The starting design is an antibody Fv directed at immunity protein 50 from Jiangella. All structures and binding outcomes described here are predictions, and none has been tested experimentally.

Target sequence: MTPHSYAAFPSLHDVYLEDSWVLGVFPAEHEVTFRIEAVLTAAHPHYQPPKPGEQYCYALADLQIRSTAPIDHQLSGARPAVDRSGTSDLGNIDTFRPTGPSTWELRGDWGAVTVQHPHVDLALRGTTP

Starting design: VH: EVHLLESGGNLVQPGGSLRLSCAASGFSFSARIMSWVRQAPGKGLEWVSGVSGDGSTTDYADAVKGRFTITRDNSKNTLYLQMNSLRAEDTAIYYCAKLMSRRLTGPLSSWGQGTLVTVSS VL: DIQMTQSPSSLSASVGDRVTITCQASQDIDDNLAWYQQKPGKAPELRIYDASTLYTGVPSRFSGSGSGTDFTFTISSLQPEDIATYYCQQYDSLPLTFGPGTKVDIK

Structure prediction before any mutation:
Amino acid sequence: MTPHSYAAFPSLHDVYLEDSWVLGVFPAEHEVTFRIEAVLTAAHPHYQPPKPGEQYCYALADLQIRSTAPIDHQLSGARPAVDRSGTSDLGNIDTFRPTGPSTWELRGDWGAVTVQHPHVDLALRGTTP
Amino acid sequence: EVHLLESGGNLVQPGGSLRLSCAASGFSFSARIMSWVRQAPGKGLEWVSGVSGDGSTTDYADAVKGRFTITRDNSKNTLYLQMNSLRAEDTAIYYCAKLMSRRLTGPLSSWGQGTLVTVSS
Amino acid sequence: DIQMTQSPSSLSASVGDRVTITCQASQDIDDNLAWYQQKPGKAPELRIYDASTLYTGVPSRFSGSGSGTDFTFTISSLQPEDIATYYCQQYDSLPLTFGPGTKVDIK
């Protein structure tokens, strides 16, 4: 099995982005933040057995992608939406892969982001010491 | 890019059987709920069936319950529709579609080009 | 089952015209409504979801509004490539149901 390209980022070890659910996308010139329900694999330090009726261990997280170069966003329609009647699903991060020597691209139903020399962090939310 | 390609549409007689396939790429197939939607010639769109990402939850339109079975093979990134006891009113273009939602209810963000099923004696 | 109706069933308009299509649900569906464009001989394509949110890559001349039972789809300046049949679709509950479609032509 070929490892995921984004395994190159230490903060994404033991995370499956393709099966993670995007809840919001917050763009800025040098940063984009994806609020997600991240899928954690069993090797992840914060792993817990999946809740009844769920396929995976999901953890609410912010996926933060930063660059010193301006980030290219194609995010029309991909705004955070808290719908009082239910869900605001923006799909998954269908791909996160290199498209050039230092260039990475993320794609999904929420749009596309192209970033040079990305610095990638995953900050778990809702878990307090 | 998302790509959905249906196949298996054919001419069959009433009472016959047919199996449709949909090859998927460009997204995590196992994460996404999939549906079949049909369109009779010159008519509107009709939802046929949906299946959850892991295949554990299915639902069907009343017109096809008991006759059609939706399945998926996540190892092959392929969605299937087994159609039995076919009737003239099942004649349609059958589209494979990908949902945005993690529930069987949601918008259909990507569609294949369709495969034609003709049921005629 | 939730019944969806659309108005008008067809229309003709000139390039540059503002086009408005309405959709009504038989019960409250909140904002769980999508709009699809189907060009002749092609598969449908998602244009609007959650009643008013443009799907990625959709031109800004398309817009949607409404909640509850009454919804509107608008093309602010009709273009030749917008010749299609437009369908609304509710996804509040199963079975998913579509409106009967509105055929849009150029005069």
């Amino acid at each position: 099995m070929t490892p995921h390209s984004y395994a190159a980022f230490p903060s994404l070890h033991d995370v499956y982005l393709e099966d993670s659910w995007v809840l919001g996308v917050f763009p800025a010139e040098h940063e984009v933040t994806f609020r997600i329900e991240a899928v954690l694999t069993a090797a992840h330090p914060h792993y817990q057995p999946p809740k009844p009726g769920e396929q995976y261990c999901y953890a609410l997280a912010d996926l933060q992608i930063r660059s010193t170069a301006p980030i290219d966003h194609q995010l029309s329609g991909a705004r955070p939406a808290v719908d009082r009647s239910g869900t605001s699903d923006l799909g998954n991060i269908d791909t996160f892969r290199p498209t050039g020597p230092s260039t990475w691209e993320l794609r999904g139903d929420w749009g596309a982001v192209t970033v040079q020399h990305p610095h990638v962090d995953l900050a778990l939310r809702g878990t307090t010491p | 890019e998302v790509h959905l390609l249906e196949s298996g549409g054919n001419l069959v007689q009433p009472g016959g059987s047919l199996r449709l396939s949909c090859a998927a790429s460009g997204f995590s197939f196992s994460a996404r709920i999939m549906s079949w939607v049909r369109q009779a010639p010159g008519k509107g769109l009709e939802w046929v069936s949906g299946v959850s990402g892991d295949g554990s939850t299915t639902d069907y339109a009343d017109a096809v319950k008991g006759r059609f079975t939706i399945t998926r093979d996540n190892s092959k990134n392929t969605l299937y529709l087994q159609m039995n006891s076919l009737r003239a009113e099942d004649t349609a273009i059958y589209y494979c579609a990908k949902l945005m939602s993690r529930r069987l209810t949601g918008p259909l963000s990507s569609w294949g080009q369709g495969t034609l099923v003709t049921v005629s004696s | 089952d939730i019944q969806m109706t659309q108005s008008p069933s067809s229309l003709s308009a000139s390039v540059g015209d503002r086009v408005t299509i309405t959709c009504q649900a038989s019960q409250d569906i909140d904002d769980n409504l999508a709009w699809y464009q189907q060009k002749p001989g092609k598969a449908p394509e998602l244009r609007i979801y959650d009643a008013s949110t443009l799907y990625t890559g959709v031109p800004s001349r398309f817009s949607g509004s409404g909640s509850g039972t009454d919804f509107t789809f608008t093309i602010s300046s009709l273009q030749p490539e917008d010749i299609a049949t437009y369908y609304c679709q509710q996804y509040d509950s199963l079975p998913l149901t579509f409106g009967p479609g509105t055929k849009v032509d150029i005069k």

Residues are numbered sequentially along each chain, and antibody residues are marked heavy or light. The Fv sits on an acidic surface centred on target Asp109, which forms salt bridges with heavy Arg32 and Lys98 and hydrogen bonds with heavy Ser109 and light Tyr55. In CDR-H1, heavy Arg32 also reaches target Asn92 and Asp94, while heavy Ser28 and Ala31 meet target Asp19. In CDR-H3, heavy Met100 rests on target Leu90 and Asp109, and heavy Arg102 lies against target Trp21 while pairing with target Glu37 and Asp89.

## Variant 1: light 55 and 94

Applied to the starting design, which is the initial template, light Tyr55 to His with light Leu94 to Ser is predicted to strongly disfavor binding. The tyrosine, in CDR-L2, leans on and hydrogen-bonds to target Asp109, whereas the CDR-L3 leucine has no lasting contact. The variant cannot be placed reliably on the target. Loss of the tyrosine is the likelier cause, although the edits are not separated.

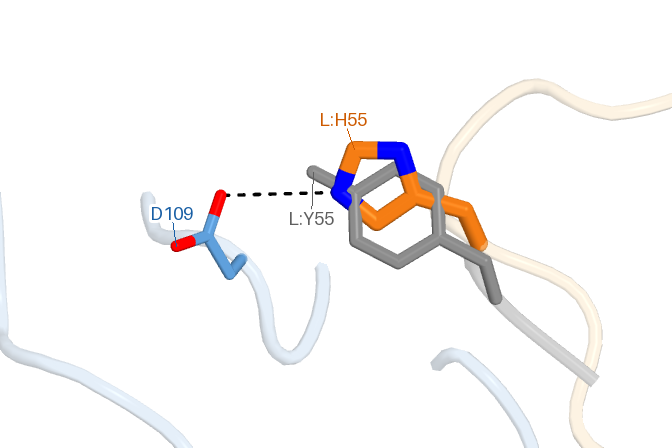
Light Tyr55 to His beside target Asp109, with the old side chain gray, the new one orange and the target blue. In every panel, a dashed line is a polar contact in that particular model; the text counts only contacts that most of the models share.

## Variant 2: heavy 30 and 31

It would seem that heavy Ser30 to Arg and heavy Ala31 to Val leave predicted affinity higher. Where the serine only grazes target Asp19, arginine forms a salt bridge with it and a hydrogen bond to target Tyr56. Valine keeps alanine's contact with target Asp19 and extends to target Trp21. Charge pairing, added nonpolar contact or both may account for the gain. Both edits enter the template.

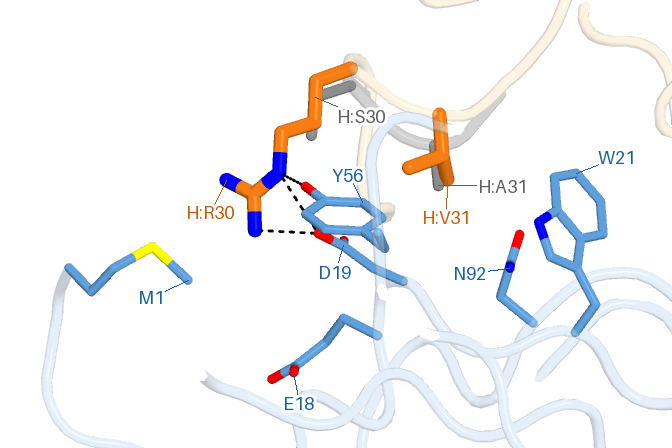
Heavy Ser30 to Arg and Ala31 to Val, with target Asp19, Trp21 and Tyr56.

## Variant 3: heavy 101 and 102

Bearing heavy Ser101 to Thr and heavy Arg102 to Ser, the Fv is expected to bind with roughly unchanged strength. Threonine rests on target Asp89 as its predecessor does. Heavy Ser102 gives up the salt bridge to target Glu37 but still contacts target Trp21 and hydrogen-bonds to target Asp89, which may compensate. Neither edit is kept.

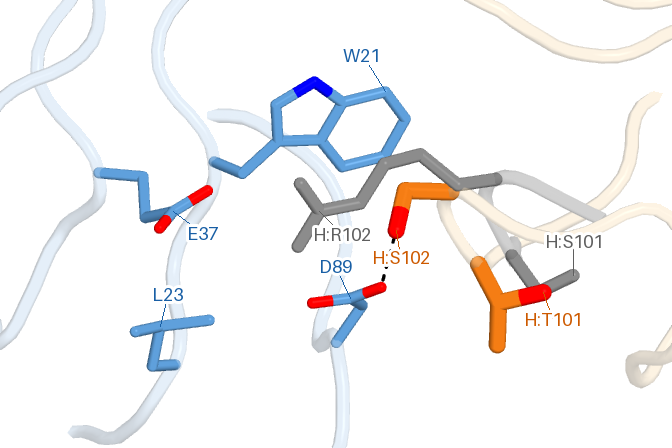
Heavy Ser101 to Thr and Arg102 to Ser, with target Trp21, Glu37 and Asp89.

## Variant 4: heavy 98 and light 56

Calculations indicate that heavy Lys98 to Tyr with light Thr56 to Gln greatly disfavors complex formation. In the template, the lysine pairs with target Asp109, and the threonine touches target Gly111 and makes a backbone hydrogen bond with target Ser76. No dependable arrangement emerges for the variant. Removing a positive charge from the acidic centre plausibly hurts, though the glutamine may contribute.

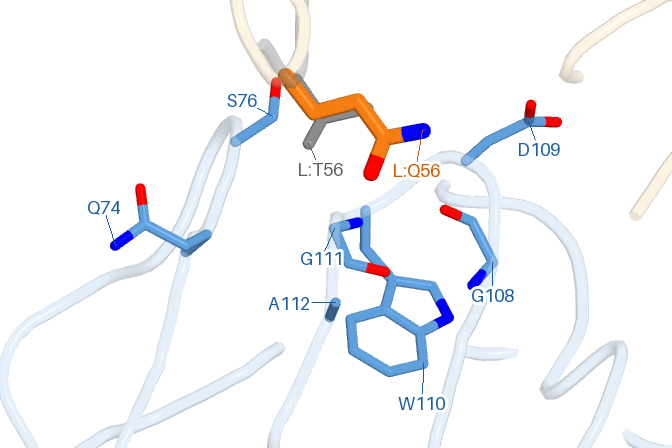
Light Thr56 to Gln, overlaid on the template's pose, near target Ser76, Asp109 and Gly111.

## Variant 5: heavy 109

In models of the complex, the heavy Ser109 to Gly variant binds less favorably than the template. Glycine lacks the hydroxyl that bonds to target Asp109. Heavy Arg32 also loses its salt bridge to target Asp94, and heavy Met100 leaves target Leu90. New contacts, including a backbone bond between heavy Met100 and target Asp89, apparently do not make up the difference.

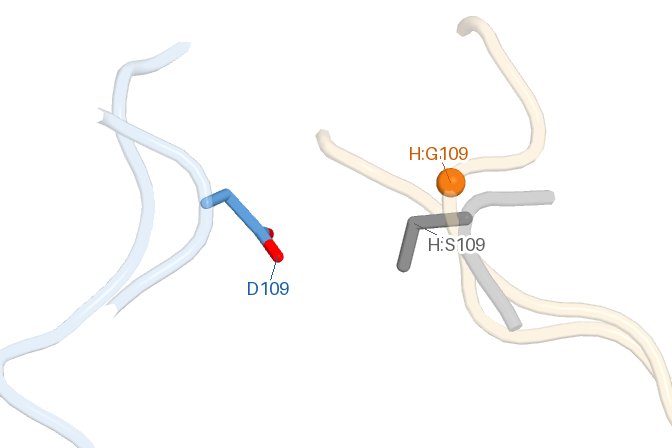
Heavy Ser109 to Gly beside target Asp109.

## Variant 6: heavy 98

Applied to the template, heavy Lys98 to Arg is predicted to favor binding. Lysine pairs only with target Asp109, whereas arginine bridges target Asp94 as well. The charge is the same, so the benefit probably comes from the longer, broader side chain spanning both carboxylates. The edit is carried forward.

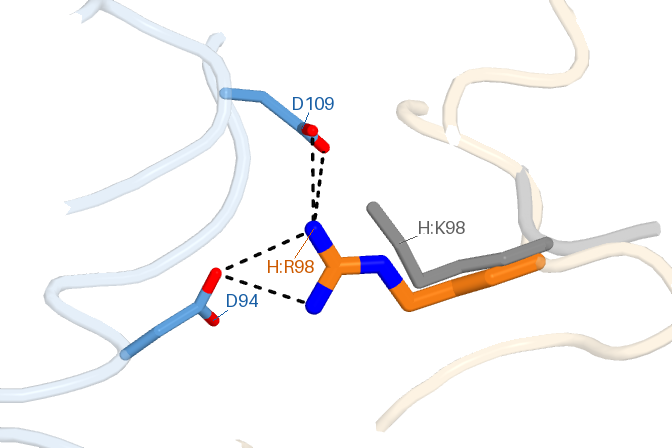
Heavy Lys98 to Arg with target Asp94 and Asp109.

## Variant 7: heavy 30 and light 55

Heavy Arg30 to Ile and light Tyr55 to Phe appear to leave computed affinity about where it was. Isoleucine forfeits the bonds to target Asp19 and Tyr56. Phenylalanine stays against target Asp109 without the hydrogen bond, and heavy Arg102 gains a salt bridge to target Asp89. The lost bonds thus seem dispensable, or else are offset. The template is unchanged.

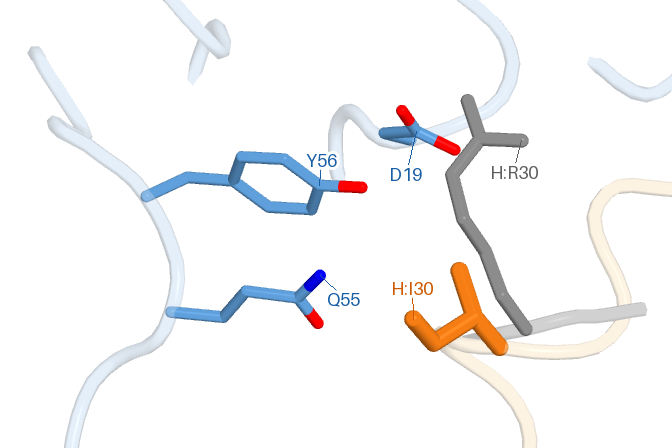
Heavy Arg30 to Ile with target Asp19, Gln55 and Tyr56.

## Variant 8: heavy 28 and light 55

With heavy Ser28 to Tyr and light Tyr55 to Leu, the Fv is expected to bind less strongly. The new tyrosine trades a hydrogen bond to target Asp19 for one to target His4, and nearby heavy Arg30 loses target Tyr56 while gaining target Glu18. Leucine only brushes target Asp109. Set beside the tolerated phenylalanine, this suggests that light 55 needs a six-membered aromatic ring, although the heavy edit may share responsibility.

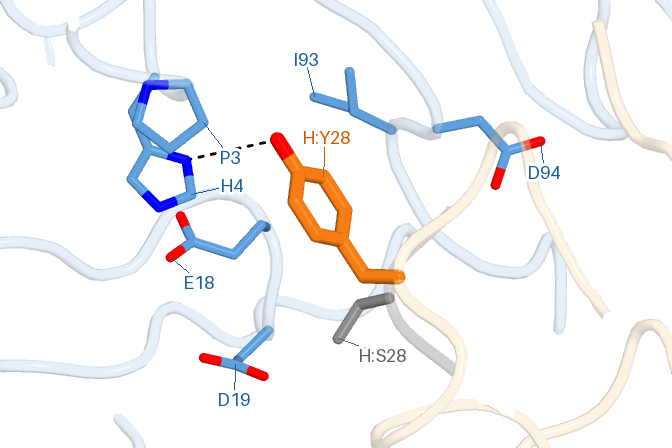
Heavy Ser28 to Tyr with target His4, Glu18 and Asp19.

## Variant 9: heavy 30 and 98

By calculation, heavy Arg30 to His with heavy Arg98 to Lys sharply disfavors complex formation. Histidine hydrogen-bonds to target Asp19 and Tyr56 but forms no salt bridge, and lysine holds target Asp109 without reaching target Asp94. Variants 6 and 7 point toward the lysine as a cause, but these modest contact changes do not fully explain so large a drop.

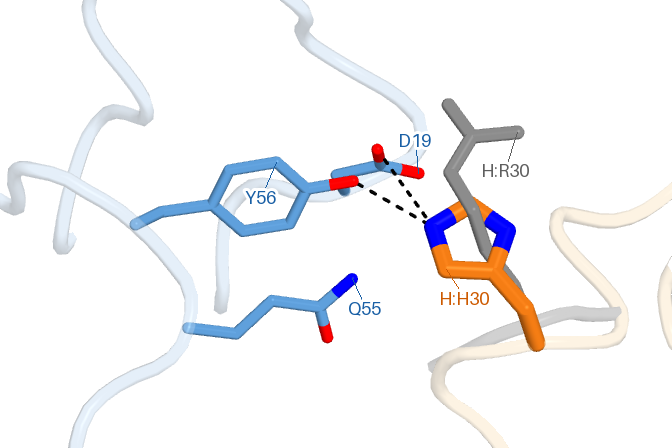
Heavy Arg30 to His with target Asp19, Gln55 and Tyr56.

## Variant 10: heavy 32

When modelled with the target, the heavy Arg32 to Thr variant binds less favorably than the template. Arginine lies against target Trp21, hydrogen-bonds to target Asn92 and pairs with target Asp94 and Asp109. Threonine keeps only a faint contact with target Asn92, and is presumably too short and too weakly polar for this acidic site.

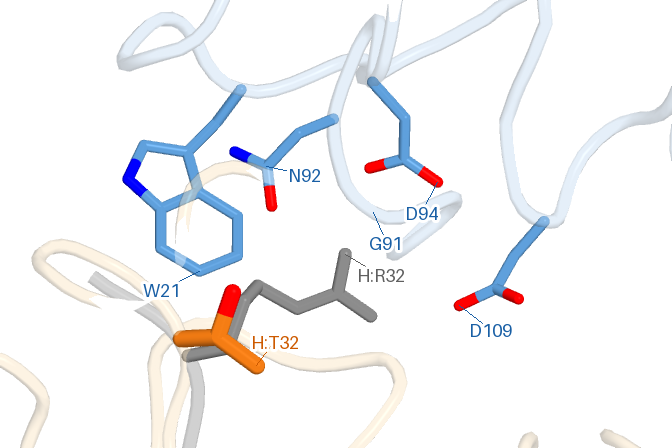
Heavy Arg32 to Thr with target Trp21, Asn92, Asp94 and Asp109.

## Variant 11: heavy 109 and light 56

Introduced into the template, heavy Ser109 to Tyr and light Thr56 to His are predicted to severely disfavor binding. The original small residues meet target Asp109 and Gly111, respectively. Bulky rings may crowd this target loop, but the variant yields no trustworthy structure to confirm that or to distinguish the edits.

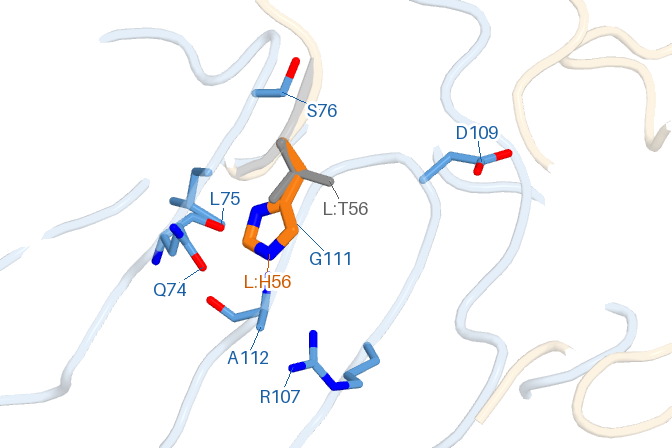
Light Thr56 to His, overlaid on the template's pose, near target Ser76, Asp109 and Gly111.

## Variant 12: heavy 98 and light 54

It would seem that heavy Arg98 to His and light Leu54 to Thr leave predicted affinity far lower. The variant's position on the target is uncertain. Histidine, shorter and mostly uncharged, is unlikely to replace the salt bridges to target Asp94 and Asp109. The leucine's link to target Ser76 is a backbone hydrogen bond, so the heavy edit is the stronger suspect.

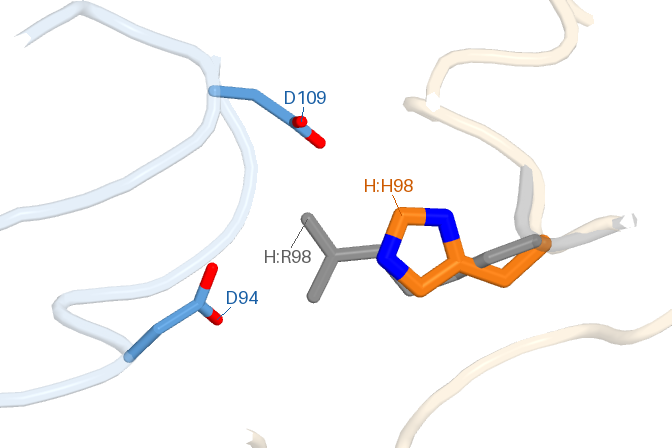
Heavy Arg98 to His, overlaid on the template's pose, with target Asp94 and Asp109.

## Variant 13: light 53 and 54

Bearing light Thr53 to Asp and light Leu54 to His, the Fv is expected to bind about as strongly as before. Aspartate replaces glancing contacts at target Ser76 and Gly77 with a salt bridge to target Arg79, and the backbone bond at light 54 shifts from target Ser76 to Gly77. The new ion pair may only repay the cost of shedding water. Neither edit is kept.

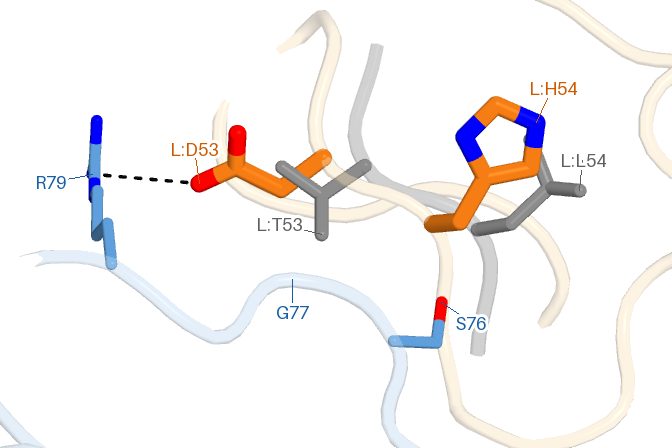
Light Thr53 to Asp and Leu54 to His, with target Ser76, Gly77 and Arg79.

## Variant 14: heavy 98 and 102

Calculations indicate that heavy Arg98 to Gln with heavy Arg102 to Ser strongly disfavors complex formation. The edits remove charges that pair with target Asp94, Asp109 and Glu37, and no reliable binding geometry results. Since heavy Ser102 is tolerated in variant 3, the neutral glutamine is the more probable cause, though the losses may compound.

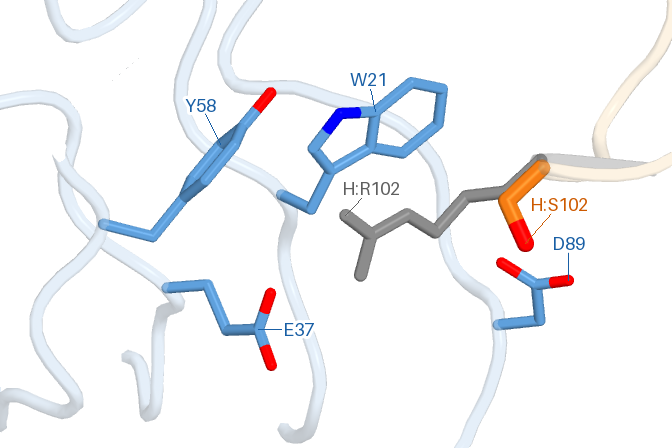
Heavy Arg102 to Ser, overlaid on the template's pose, with target Trp21, Glu37 and Asp89.

## Variant 15: heavy 102

In the modelled complex, the heavy Arg102 to Trp variant binds less favorably than the template. Tryptophan retains contact with target Trp21 and hydrogen-bonds to target Asp89, but the salt bridge to target Glu37 disappears, as does a bond from light Tyr49 to target Ser76. Serine also lacks that bridge in variant 3, so bulk may matter more than lost charge.

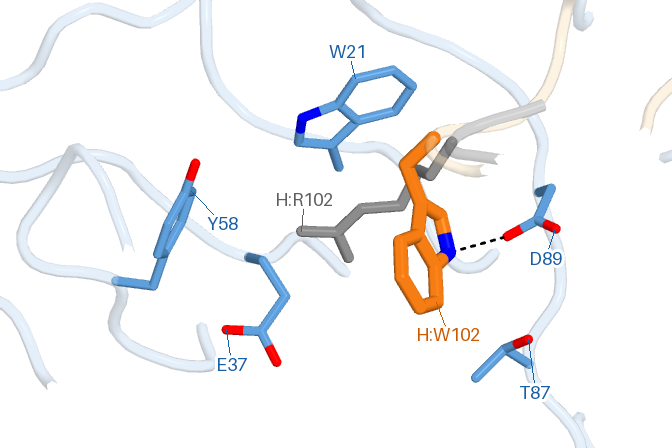
Heavy Arg102 to Trp with target Trp21, Glu37 and Asp89.

## Variant 16: heavy 26 and light 54

Applied to the template, heavy Gly26 to Tyr with light Leu54 to Glu is predicted to favor binding. Like glycine, the tyrosine only skims target Asp94 and Thr95, adding a slight touch on target Arg97. At light 54, the bond to target Ser76 gives way to a main-chain bond with target Gly77. Light Thr53 and Thr56 settle against target Gly77 and Ser76, and heavy Arg102 pairs with target Asp89, while heavy Ser101 and light Tyr49 lose hydrogen bonds. Closer CDR-L2 packing may help, but variant 13 shares some of these changes without benefit, so the cause is unclear. Both edits are retained.

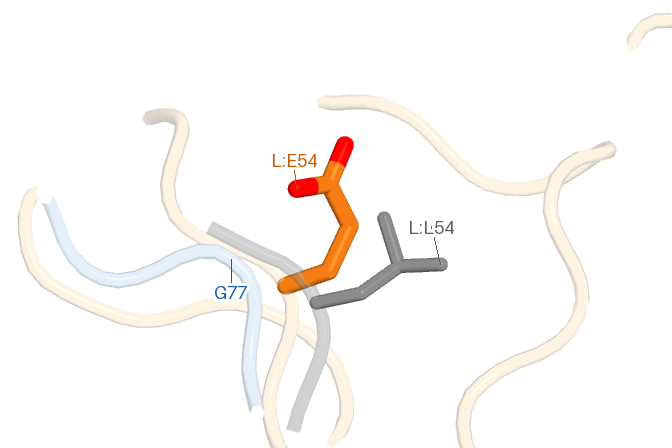
Light Leu54 to Glu beside target Gly77.

## The resulting design

Variant 16 is the best overall and is predicted to bind far better than the start. It carries heavy Gly26 to Tyr, Ser30 to Arg, Ala31 to Val and Lys98 to Arg, together with light Leu54 to Glu.

Final design: VH: EVHLLESGGNLVQPGGSLRLSCAASYFSFRVRIMSWVRQAPGKGLEWVSGVSGDGSTTDYADAVKGRFTITRDNSKNTLYLQMNSLRAEDTAIYYCARLMSRRLTGPLSSWGQGTLVTVSS VL: DIQMTQSPSSLSASVGDRVTITCQASQDIDDNLAWYQQKPGKAPELRIYDASTEYTGVPSRFSGSGSGTDFTFTISSLQPEDIATYYCQQYDSLPLTFGPGTKVDIK

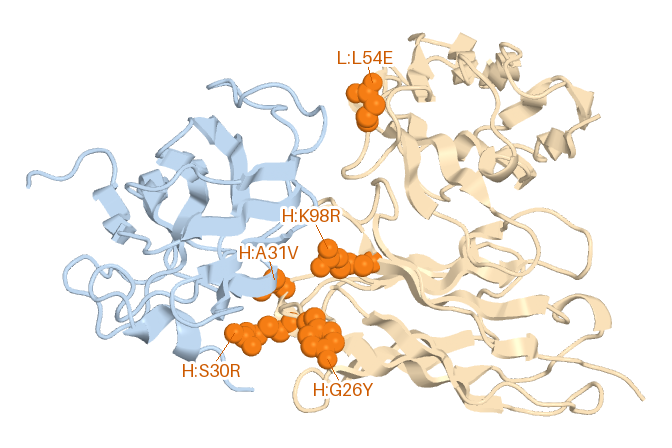
The whole final complex, with the target pale blue, the Fv pale orange and side chains that differ from the start as orange spheres.

The predictions favor long, positive side chains facing target Asp94 and Asp109, specifically arginine at heavy 32 and 98. They also favor a small hydroxyl at heavy 109 and, probably, tyrosine or phenylalanine at light 55. Around this core, heavy Arg30 and Val31 together suit target Asp19 and Trp21, although that arginine appears replaceable. Heavy 102 accepts arginine or, alongside heavy Thr101, serine, and heavy Tyr26 and light Glu54 are favored as a pair.

The predictions argue against shortening heavy 32, removing the hydroxyl at heavy 109 or placing tryptophan at heavy 102. On the evidence of paired edits only, they also discourage neutral residues at heavy 98, histidine at heavy 30, histidine or leucine at light 55, and larger side chains at heavy 28, heavy 109 and light 56.